# A nanobody against a Pedobacter cold shock domain protein

The site on this cold shock domain-containing protein from Pedobacter mixes aliphatic and methionine side chains with charged residues and exposed backbone, spread over strands and loops. A binder has to cover the greasy surface while accommodating the polar groups around it. Here a 114-residue nanobody (VHH) was varied against that site. Every structure and binding effect described below was computed, and none was measured.

Target sequence, possibly one domain of the protein: MRTGIILSYNRAARYGFVKDINGQKIRFYNEDPLTFFQRLDVVRFRIAFIGSCLRAVNVIHVIDKHGKTISMRTMIN

Starting nanobody: QVQLQESGGGLVQAGGSLRLSCAASGSISSLNPMGWYRQAPGKQREFVAISLAKITEYAGSVKGRFTISRDNAKNTVYLQMNSLEPEDTAVYYCNVLKDLTFYWGQGTQVTVSA

Structure prediction before any mutation:
């Protein structure tokens, strides 16, 4: 599993891009219809080739010890 | 545990520049996200910039004017602030995410006069 941050997410189309720790911009499709992402959310994911295209799969939020999603946008408290 | 100390704040005229530093104690690496945030009086703390390995991202209001960088040998993150405007006046905070916990510095005041 790799760590990255969400660069963009289209709610209607349920796809977006993550940027991984190597600076690669990688497309993903949101696999969970009950989950939404926002720019700067911290996520974990795996790399896969689907066809000949690099994709981020199993994209999930990183959760703190209180069960809240972690985002670098967080205003604190 | 991580302790953070910001420095480099001060008073500057509009159009001027400042460089903020945030020194971290303890063991951190480029794989621990570090960020800059700011809080103006009466407002909520807002995101300014983030550094995670080769990732850098900025708030739209500072993009093109501010640059985040890191010196891993010194466990220090920097914020170069150019073309400062009065609305950039705030207390600037750094943070780091380690072991699913955010650690914050105490802040440094930046005041931009007209």
């Amino acid at each position: 599993m790799r760590t990255g941050i969400i660069l963009s997410y289209n709610r209607a189309a349920r796809y977006g891009f993550v940027k991984d720790i190597n600076g690669q911009k990688i497309r993903f499709y949101n696999e969970d219809p009950l989950t939404f992402f926002q720019r700067l959310d911290v996520v974990r994911f795996r790399i896969a080739f689907i066809g000949s295209c690099l994709r981020a799969v199993n994209v999930i939020h990183v959760i703190d010890k209180h069960g809240k999603t972690i985002s670098m946008r967080t205003m604190i408290n | 545990q991580v302790q953070l100390q910001e420095s480099g704040g001060g008073l500057v005229q509009a159009g001027g520049s400042l460089r903020l530093s945030c020194a971290a104690s303890g063991s951190i690496s480029s794989l621990n996200p570090m960020g800059w945030y700011r809080q103006a009086p009466g407002k909520q703390r807002e995101f300014v910039a983030i550094s995670l390995a080769k990732i850098t991202e900025y708030a739209g209001s500072v993009k093109g004017r501010f640059t985040i960088s890191r010196d891993n040998a010194k466990n220090t993150v920097y914020l170069q602030m150019n073309s400062l405007e009065p609305e950039d006046t705030a207390v600037y905070y750094c943070n780091v995410l380690k072991d699913l916990t955010f650690y914050w510095g105490q802040g440094t005041q930046v005041t931009v006069s007209a």

Numbering runs sequentially along each chain and follows no antibody scheme. Substitutions were always in the nanobody, and each variant was built on and compared with the reference, the best design up to that point.

In the starting model, CDR1 and CDR2 gathered around the target's Ile21, with CDR2 extending to its Ile5 and Arg39. CDR3 lay against the target's Ile70 and Met72, and the framework residues Tyr37 and Phe47 met its Met72 and Leu40, respectively.

## CDR1 and CDR2 over the strands

With Leu31Gly + Pro33Met + Leu52Tyr + Ile55Tyr, the modelled interaction got stronger. In CDR1, Gly31 gave up most of leucine's contact with the target's Ile21. However, where proline had touched only the target's Met72, Met33 also reached Gly4, Ile5 and Val42. In CDR2, Tyr52 kept leucine's contact with Ile21, added Ile5 and Asp20, and hydrogen-bonded to the target backbone at Thr3 and Ile21. Tyr55 traded the target's Asp20 for Leu7 and a hydrogen bond to Arg39. Longer side chains probably covered the strands better, though no single substitution could be credited. This variant became the reference.

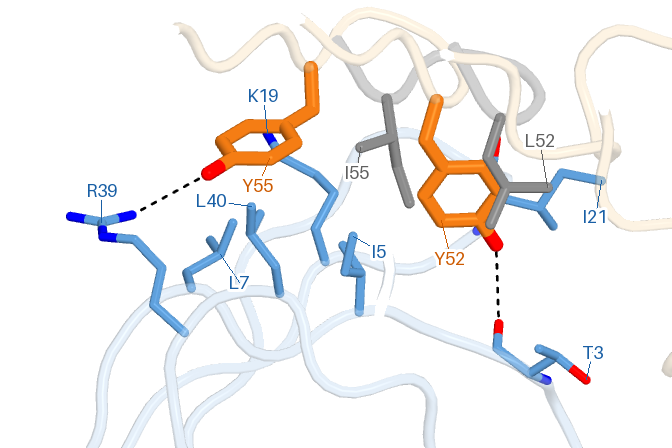
Leu52Tyr and Ile55Tyr near the target's Thr3, Ile5, Ile21 and Arg39, with old side chains in gray, new ones in orange and target residues in blue. Dashes in these pictures mark polar contacts in a single prediction; some don't hold up in repeat predictions, and the text doesn't count them.

Gly35His, in CDR1, was predicted to diminish binding sharply. Gly35 had only grazed the target's Met72, and the variant could not be placed on the target with confidence. An imidazole ring may simply not fit where there had been no side chain.

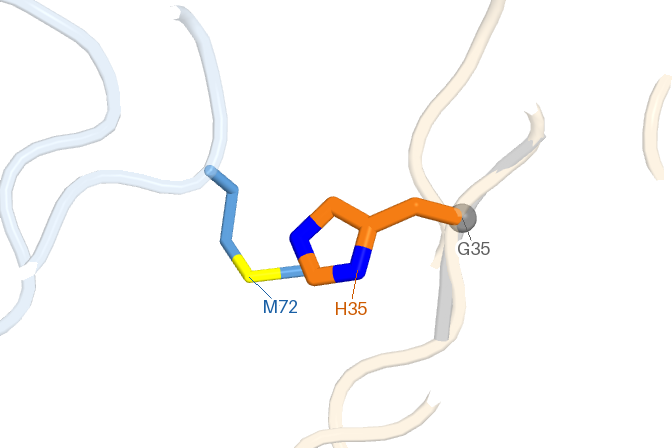
Gly35His beside the target's Met72, with the variant laid onto the earlier pose.

## The CDR2 turn and the CDR3 face

Predicted affinity fell steeply with Ala53Pro + Asn95Trp + Leu97Ile + Phe102Ile. In the reference, Ala53 rested on the target's Ile21, Leu97 on Val42 and Ile70, and Phe102 on Ile70 and Met72, while Asn95 brushed Met72 and Met75. No reliable pose emerged. Proline could have strained CDR2, or the reshaped CDR3 could have fitted poorly.

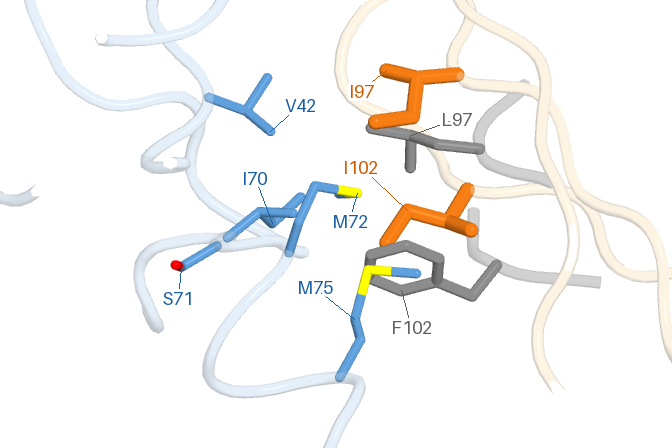
Phe102Ile and Leu97Ile near the target's Val42, Ile70 and Met72.

Ala53Gly + Lys54Gly + Tyr55Ile + Phe102Asp also had a strongly negative predicted effect, and its binding mode was uncertain. It removed Tyr55's ring from the target's Ile5, Leu7 and Lys19 and put a carboxylate where Phe102 had met Ile70 and Met72. Either change was a plausible cost, and neither could be separated from the new glycines.

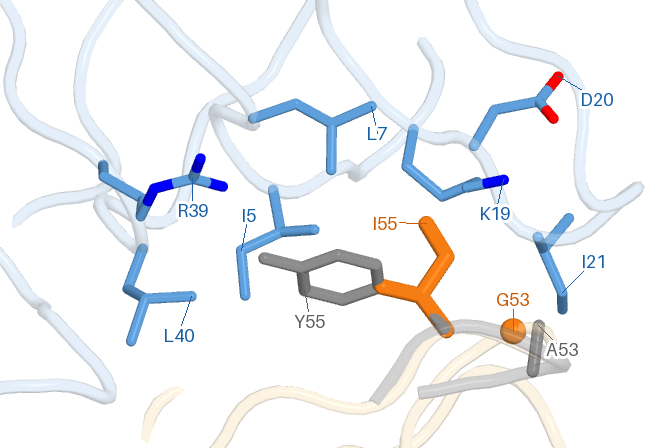
Tyr55Ile and Ala53Gly laid onto the earlier pose, near the target's Ile5, Lys19 and Ile21.

Ala53Ser left predicted affinity essentially unchanged. Serine stayed against the target's Ile21, as alanine had, and added a hydrogen bond to its backbone. That bond may only have repaid the cost of taking a hydroxyl out of water. The reference kept Ala53.

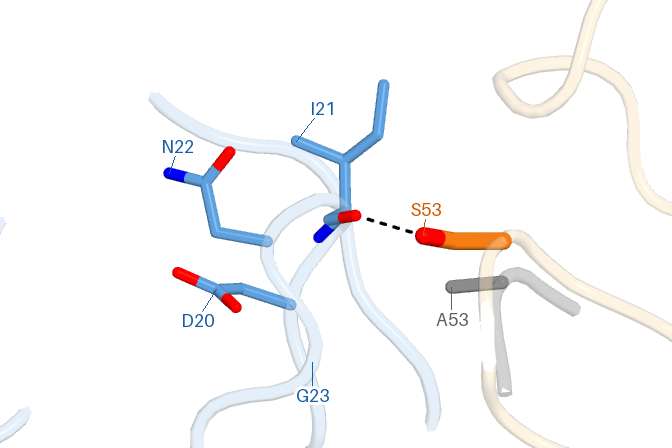
Ala53Ser beside the target's Asp20, Ile21 and Asn22.

Gly31Asp + Tyr55Trp + Glu57Lys + Asn95Gln was expected to reduce affinity greatly. Gly31 and Asn95 had been marginal contacts, whereas Tyr55 had hydrogen-bonded to the target's Arg39 and Glu57 had lain against its Leu40. The variant had no dependable pose to inspect, but a lysine near Arg39 might be repelled, and tryptophan might crowd the strands.

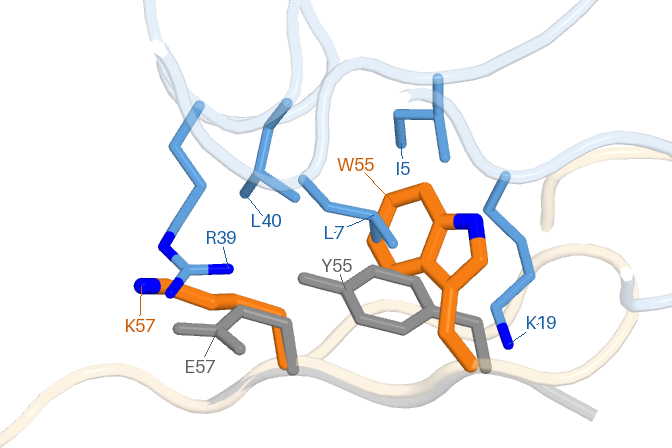
Tyr55Trp and Glu57Lys laid onto the earlier pose, near the target's Leu7, Arg39 and Leu40.

## The edges of CDR1 and CDR3

Ser30Arg + Leu100Phe was predicted to boost binding. Ser30 had made no lasting contact, but arginine was long enough to hydrogen-bond to the backbone of the target's Ile21. In CDR3, Phe100 lay on the target's Val62 as leucine had, offering a broader nonpolar face. Either could have supplied the gain, and both were carried into the new reference.

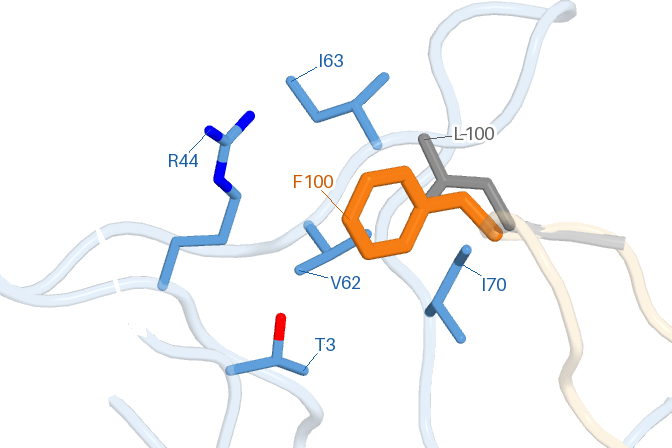
Leu100Phe near the target's Val62, Ile63 and Ile70.

## Around the target's Ile21 and Arg39

Tyr52Ile made the modelled interaction much weaker and left the pose unresolved. Tyrosine had spanned the target's Gly4, Ile5, Asp20 and Ile21 while bonding to the backbone at Thr3 and Ile21. Isoleucine is shorter, branched and has no hydroxyl, so hydrophobicity alone appeared insufficient here.

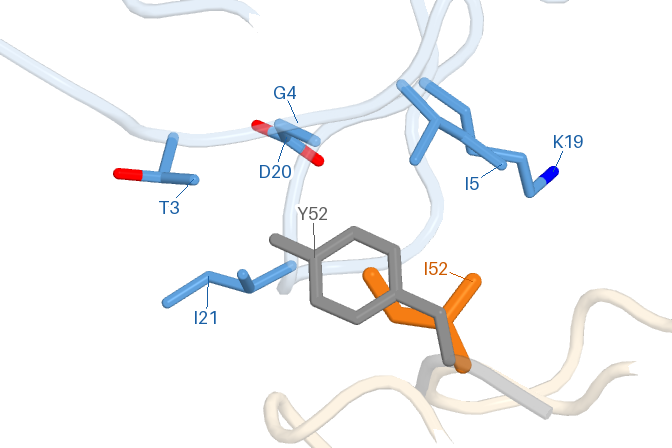
Tyr52Ile among the target's Thr3, Ile5, Asp20 and Ile21.

A large drop in predicted affinity followed Arg30His + Met33Ile + Tyr52Ser + Leu97Trp. The side chains that had reached the target's Ile21, Thr3 and Ile5 were shortened, while the one against its Val42 and Ile70 was enlarged. No trustworthy complex was obtained. Losing Tyr52 might have been enough, given the preceding variant.

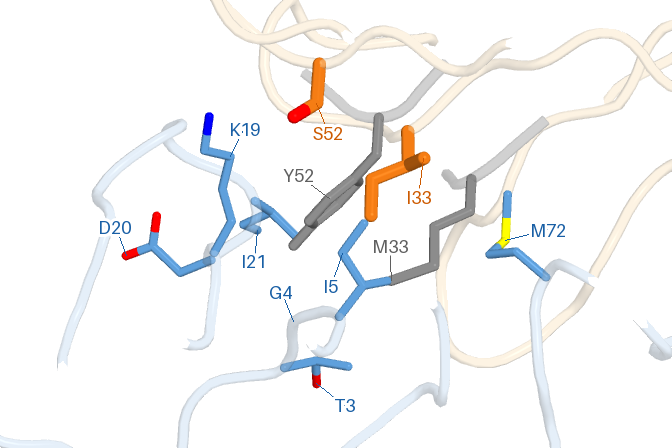
Tyr52Ser and Met33Ile near the target's Thr3, Ile5, Ile21 and Met72.

Ala53Gly on its own was expected to enhance affinity greatly. Glycine lost most of alanine's contact with the target's Ile21, but its neighbours shifted. Lys54 formed a backbone-to-backbone hydrogen bond with Ile21, Ile50 moved from the target's Leu40 to Ile5, and Tyr52 gained packing on Thr3. Both Tyr52 and Met33 left the target's Gly4.

Glycine permits backbone angles that alanine and serine disfavor, which may have let CDR2 settle more closely. The result also suggested that the earlier combination containing Ala53Gly had suffered from its other substitutions, although the reference had changed since. Gly53 was carried forward.

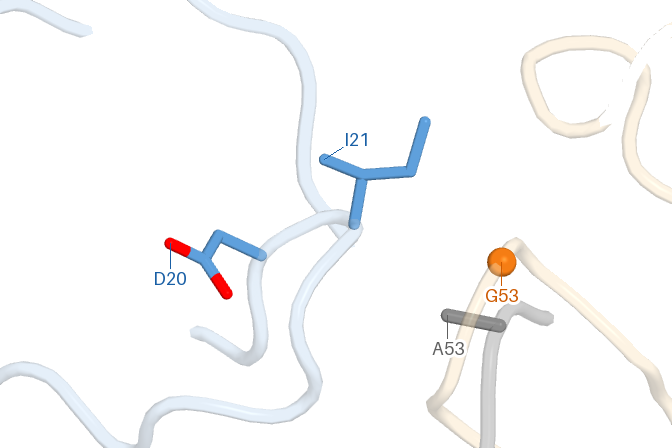
Ala53Gly beside the target's Asp20 and Ile21.

The predicted effect of Glu57Asp was about neutral. Aspartate preserved the salt bridge to the target's Arg39 but not glutamate's packing against it, and Ile50 regained the target's Leu40. Charge seemed to matter more than length here, and Glu57 stayed.

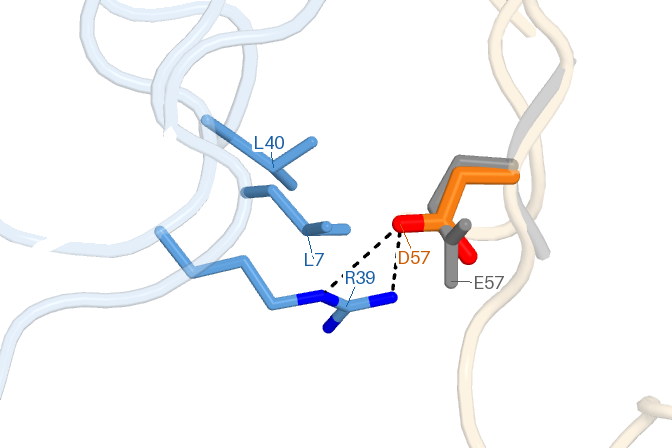
Glu57Asp near the target's Leu7, Arg39 and Leu40.

## The patch around the target's Ile5

Met33Phe decreased predicted affinity. The ring kept methionine's contacts with the target's Ile5, Val42 and Met72 and added Thr3, yet the nanobody's Ile50 and Tyr52 both lost Ile5. A rigid ring probably displaced neighbours that flexible methionine had accommodated.

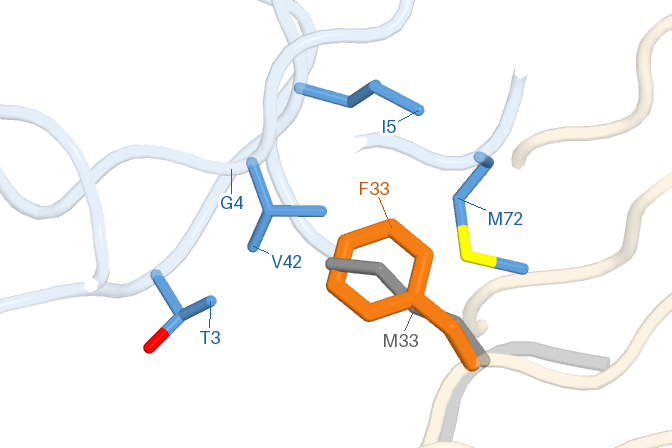
Met33Phe among the target's Thr3, Ile5, Val42 and Met72.

Under Met33Pro + Tyr52Phe + Lys54Gly + Tyr55Ile, the modelled interaction became far weaker. Pro33 retained only the target's Met72, and Ile55 only its Lys19, so both let go of Ile5. Phe52 still touched Ile5 and Ile21 but lacked the hydroxyl that had bonded to Thr3. Gly54 lost the backbone bond to Ile21 and the contact with Asn22. The cost was probably shared among these losses.

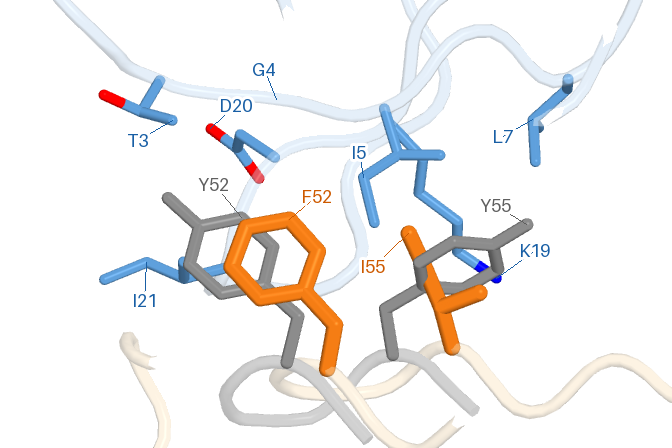
Tyr52Phe and Tyr55Ile near the target's Thr3, Ile5, Lys19 and Ile21.

Met33Ala + Tyr55Val + Phe100Val + Phe102Asp was predicted to diminish binding severely, with no credible pose. Met33 and Tyr55 had covered the target's Ile5, while the CDR3 phenylalanines had together covered its Val62, Ile70, Met72 and Thr74. Shrinking them all and adding a charge presumably stripped both nonpolar patches at once.

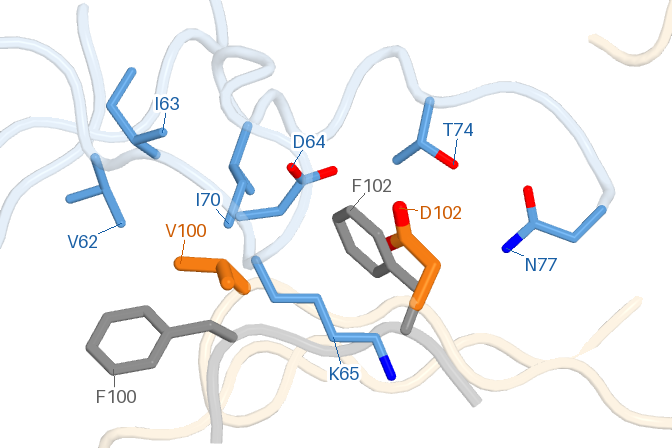
Phe102Asp and Phe100Val laid onto the earlier pose, near the target's Val62, Ile70 and Thr74.

For Arg30Leu + Gly31Ile + Tyr52Arg + Gly53Ser, the predicted effect was heavily negative and the placement doubtful. All of these positions had bordered the target's Ile21. Leucine could not reproduce Arg30's hydrogen bond, Tyr52's ring was gone, and side chains replaced both glycines. Their separate contributions remained unknown.

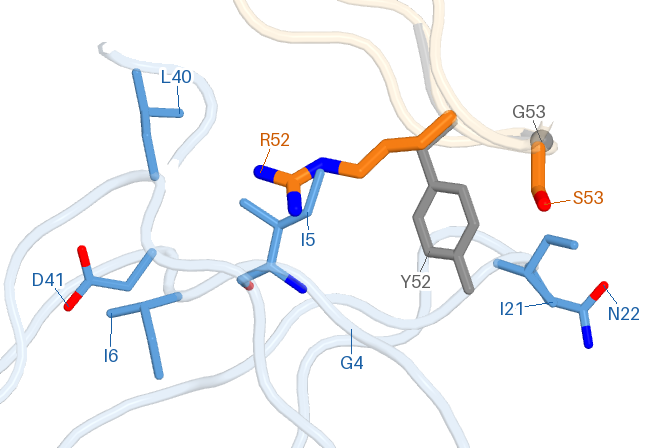
Tyr52Arg and Gly53Ser laid onto the earlier pose, near the target's Ile5, Ile21 and Asn22.

Tyr52Arg + Tyr55Phe lowered predicted affinity by a wide margin. Arg52 kept the hydrogen bond to the target's Thr3 backbone and still touched Ile21, but lost Ile5 and Asp20. Phe55 matched tyrosine's contacts with the target's Ile5 and Lys19, and the nanobody's Tyr37 and Phe102 picked up Met75. Position 52 was the likelier cause, suggesting that its hydrogen bond could not replace ring packing, although Tyr55Phe was never tested alone.

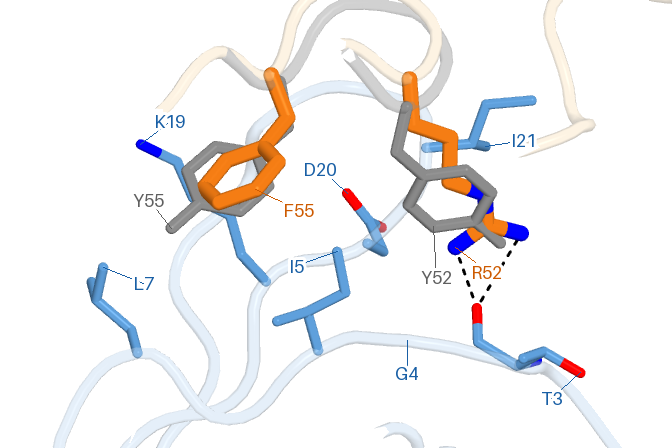
Tyr52Arg and Tyr55Phe near the target's Thr3, Ile5, Lys19 and Ile21.

## The resulting interface

The best design overall carried Ser30Arg + Leu31Gly + Pro33Met + Leu52Tyr + Ala53Gly + Ile55Tyr + Leu100Phe. Its modelled interaction was far stronger than that of the starting nanobody, and its interface was predicted with confidence.

Final nanobody: QVQLQESGGGLVQAGGSLRLSCAASGSISRGNMMGWYRQAPGKQREFVAISYGKYTEYAGSVKGRFTISRDNAKNTVYLQMNSLEPEDTAVYYCNVLKDFTFYWGQGTQVTVSA

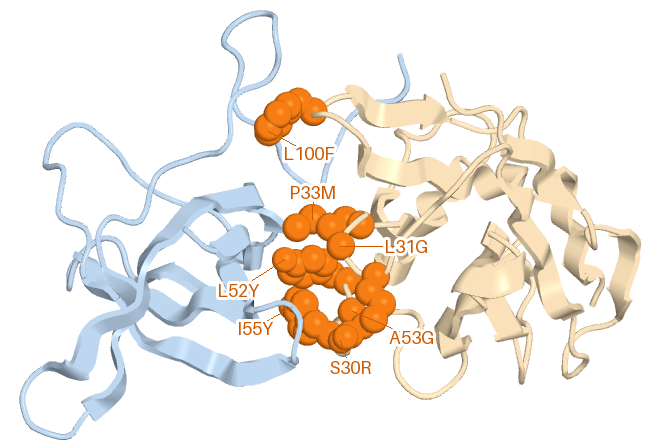
The final complex, with the target in pale blue, the nanobody in pale orange and side chains that differ from the start as orange spheres.

The predictions favored close nonpolar packing over the target's Ile5, combined with hydrogen bonds to its backbone. Tyr52 supplied both, and every variant that replaced it fared far worse in the models. Beside it, flexible Met33 was preferred to phenylalanine, and Gly53 was preferred to alanine, with Lys54 and Arg30 bonding to the backbone of the target's Ile21. Either acidic residue served at position 57, opposite the target's Arg39.

Tyr55 on the target's Ile5 and Lys19, and Leu97, Phe100 and Phe102 along its Val62, Ile70 and Met72, completed the hydrophobic cover, though their support came only from combined substitutions. The predictions argued against bulk at position 35, a rigid ring at 33 and loss of tyrosine at 52, and more tentatively against a positive charge at 57 or small or charged residues on the CDR3 face.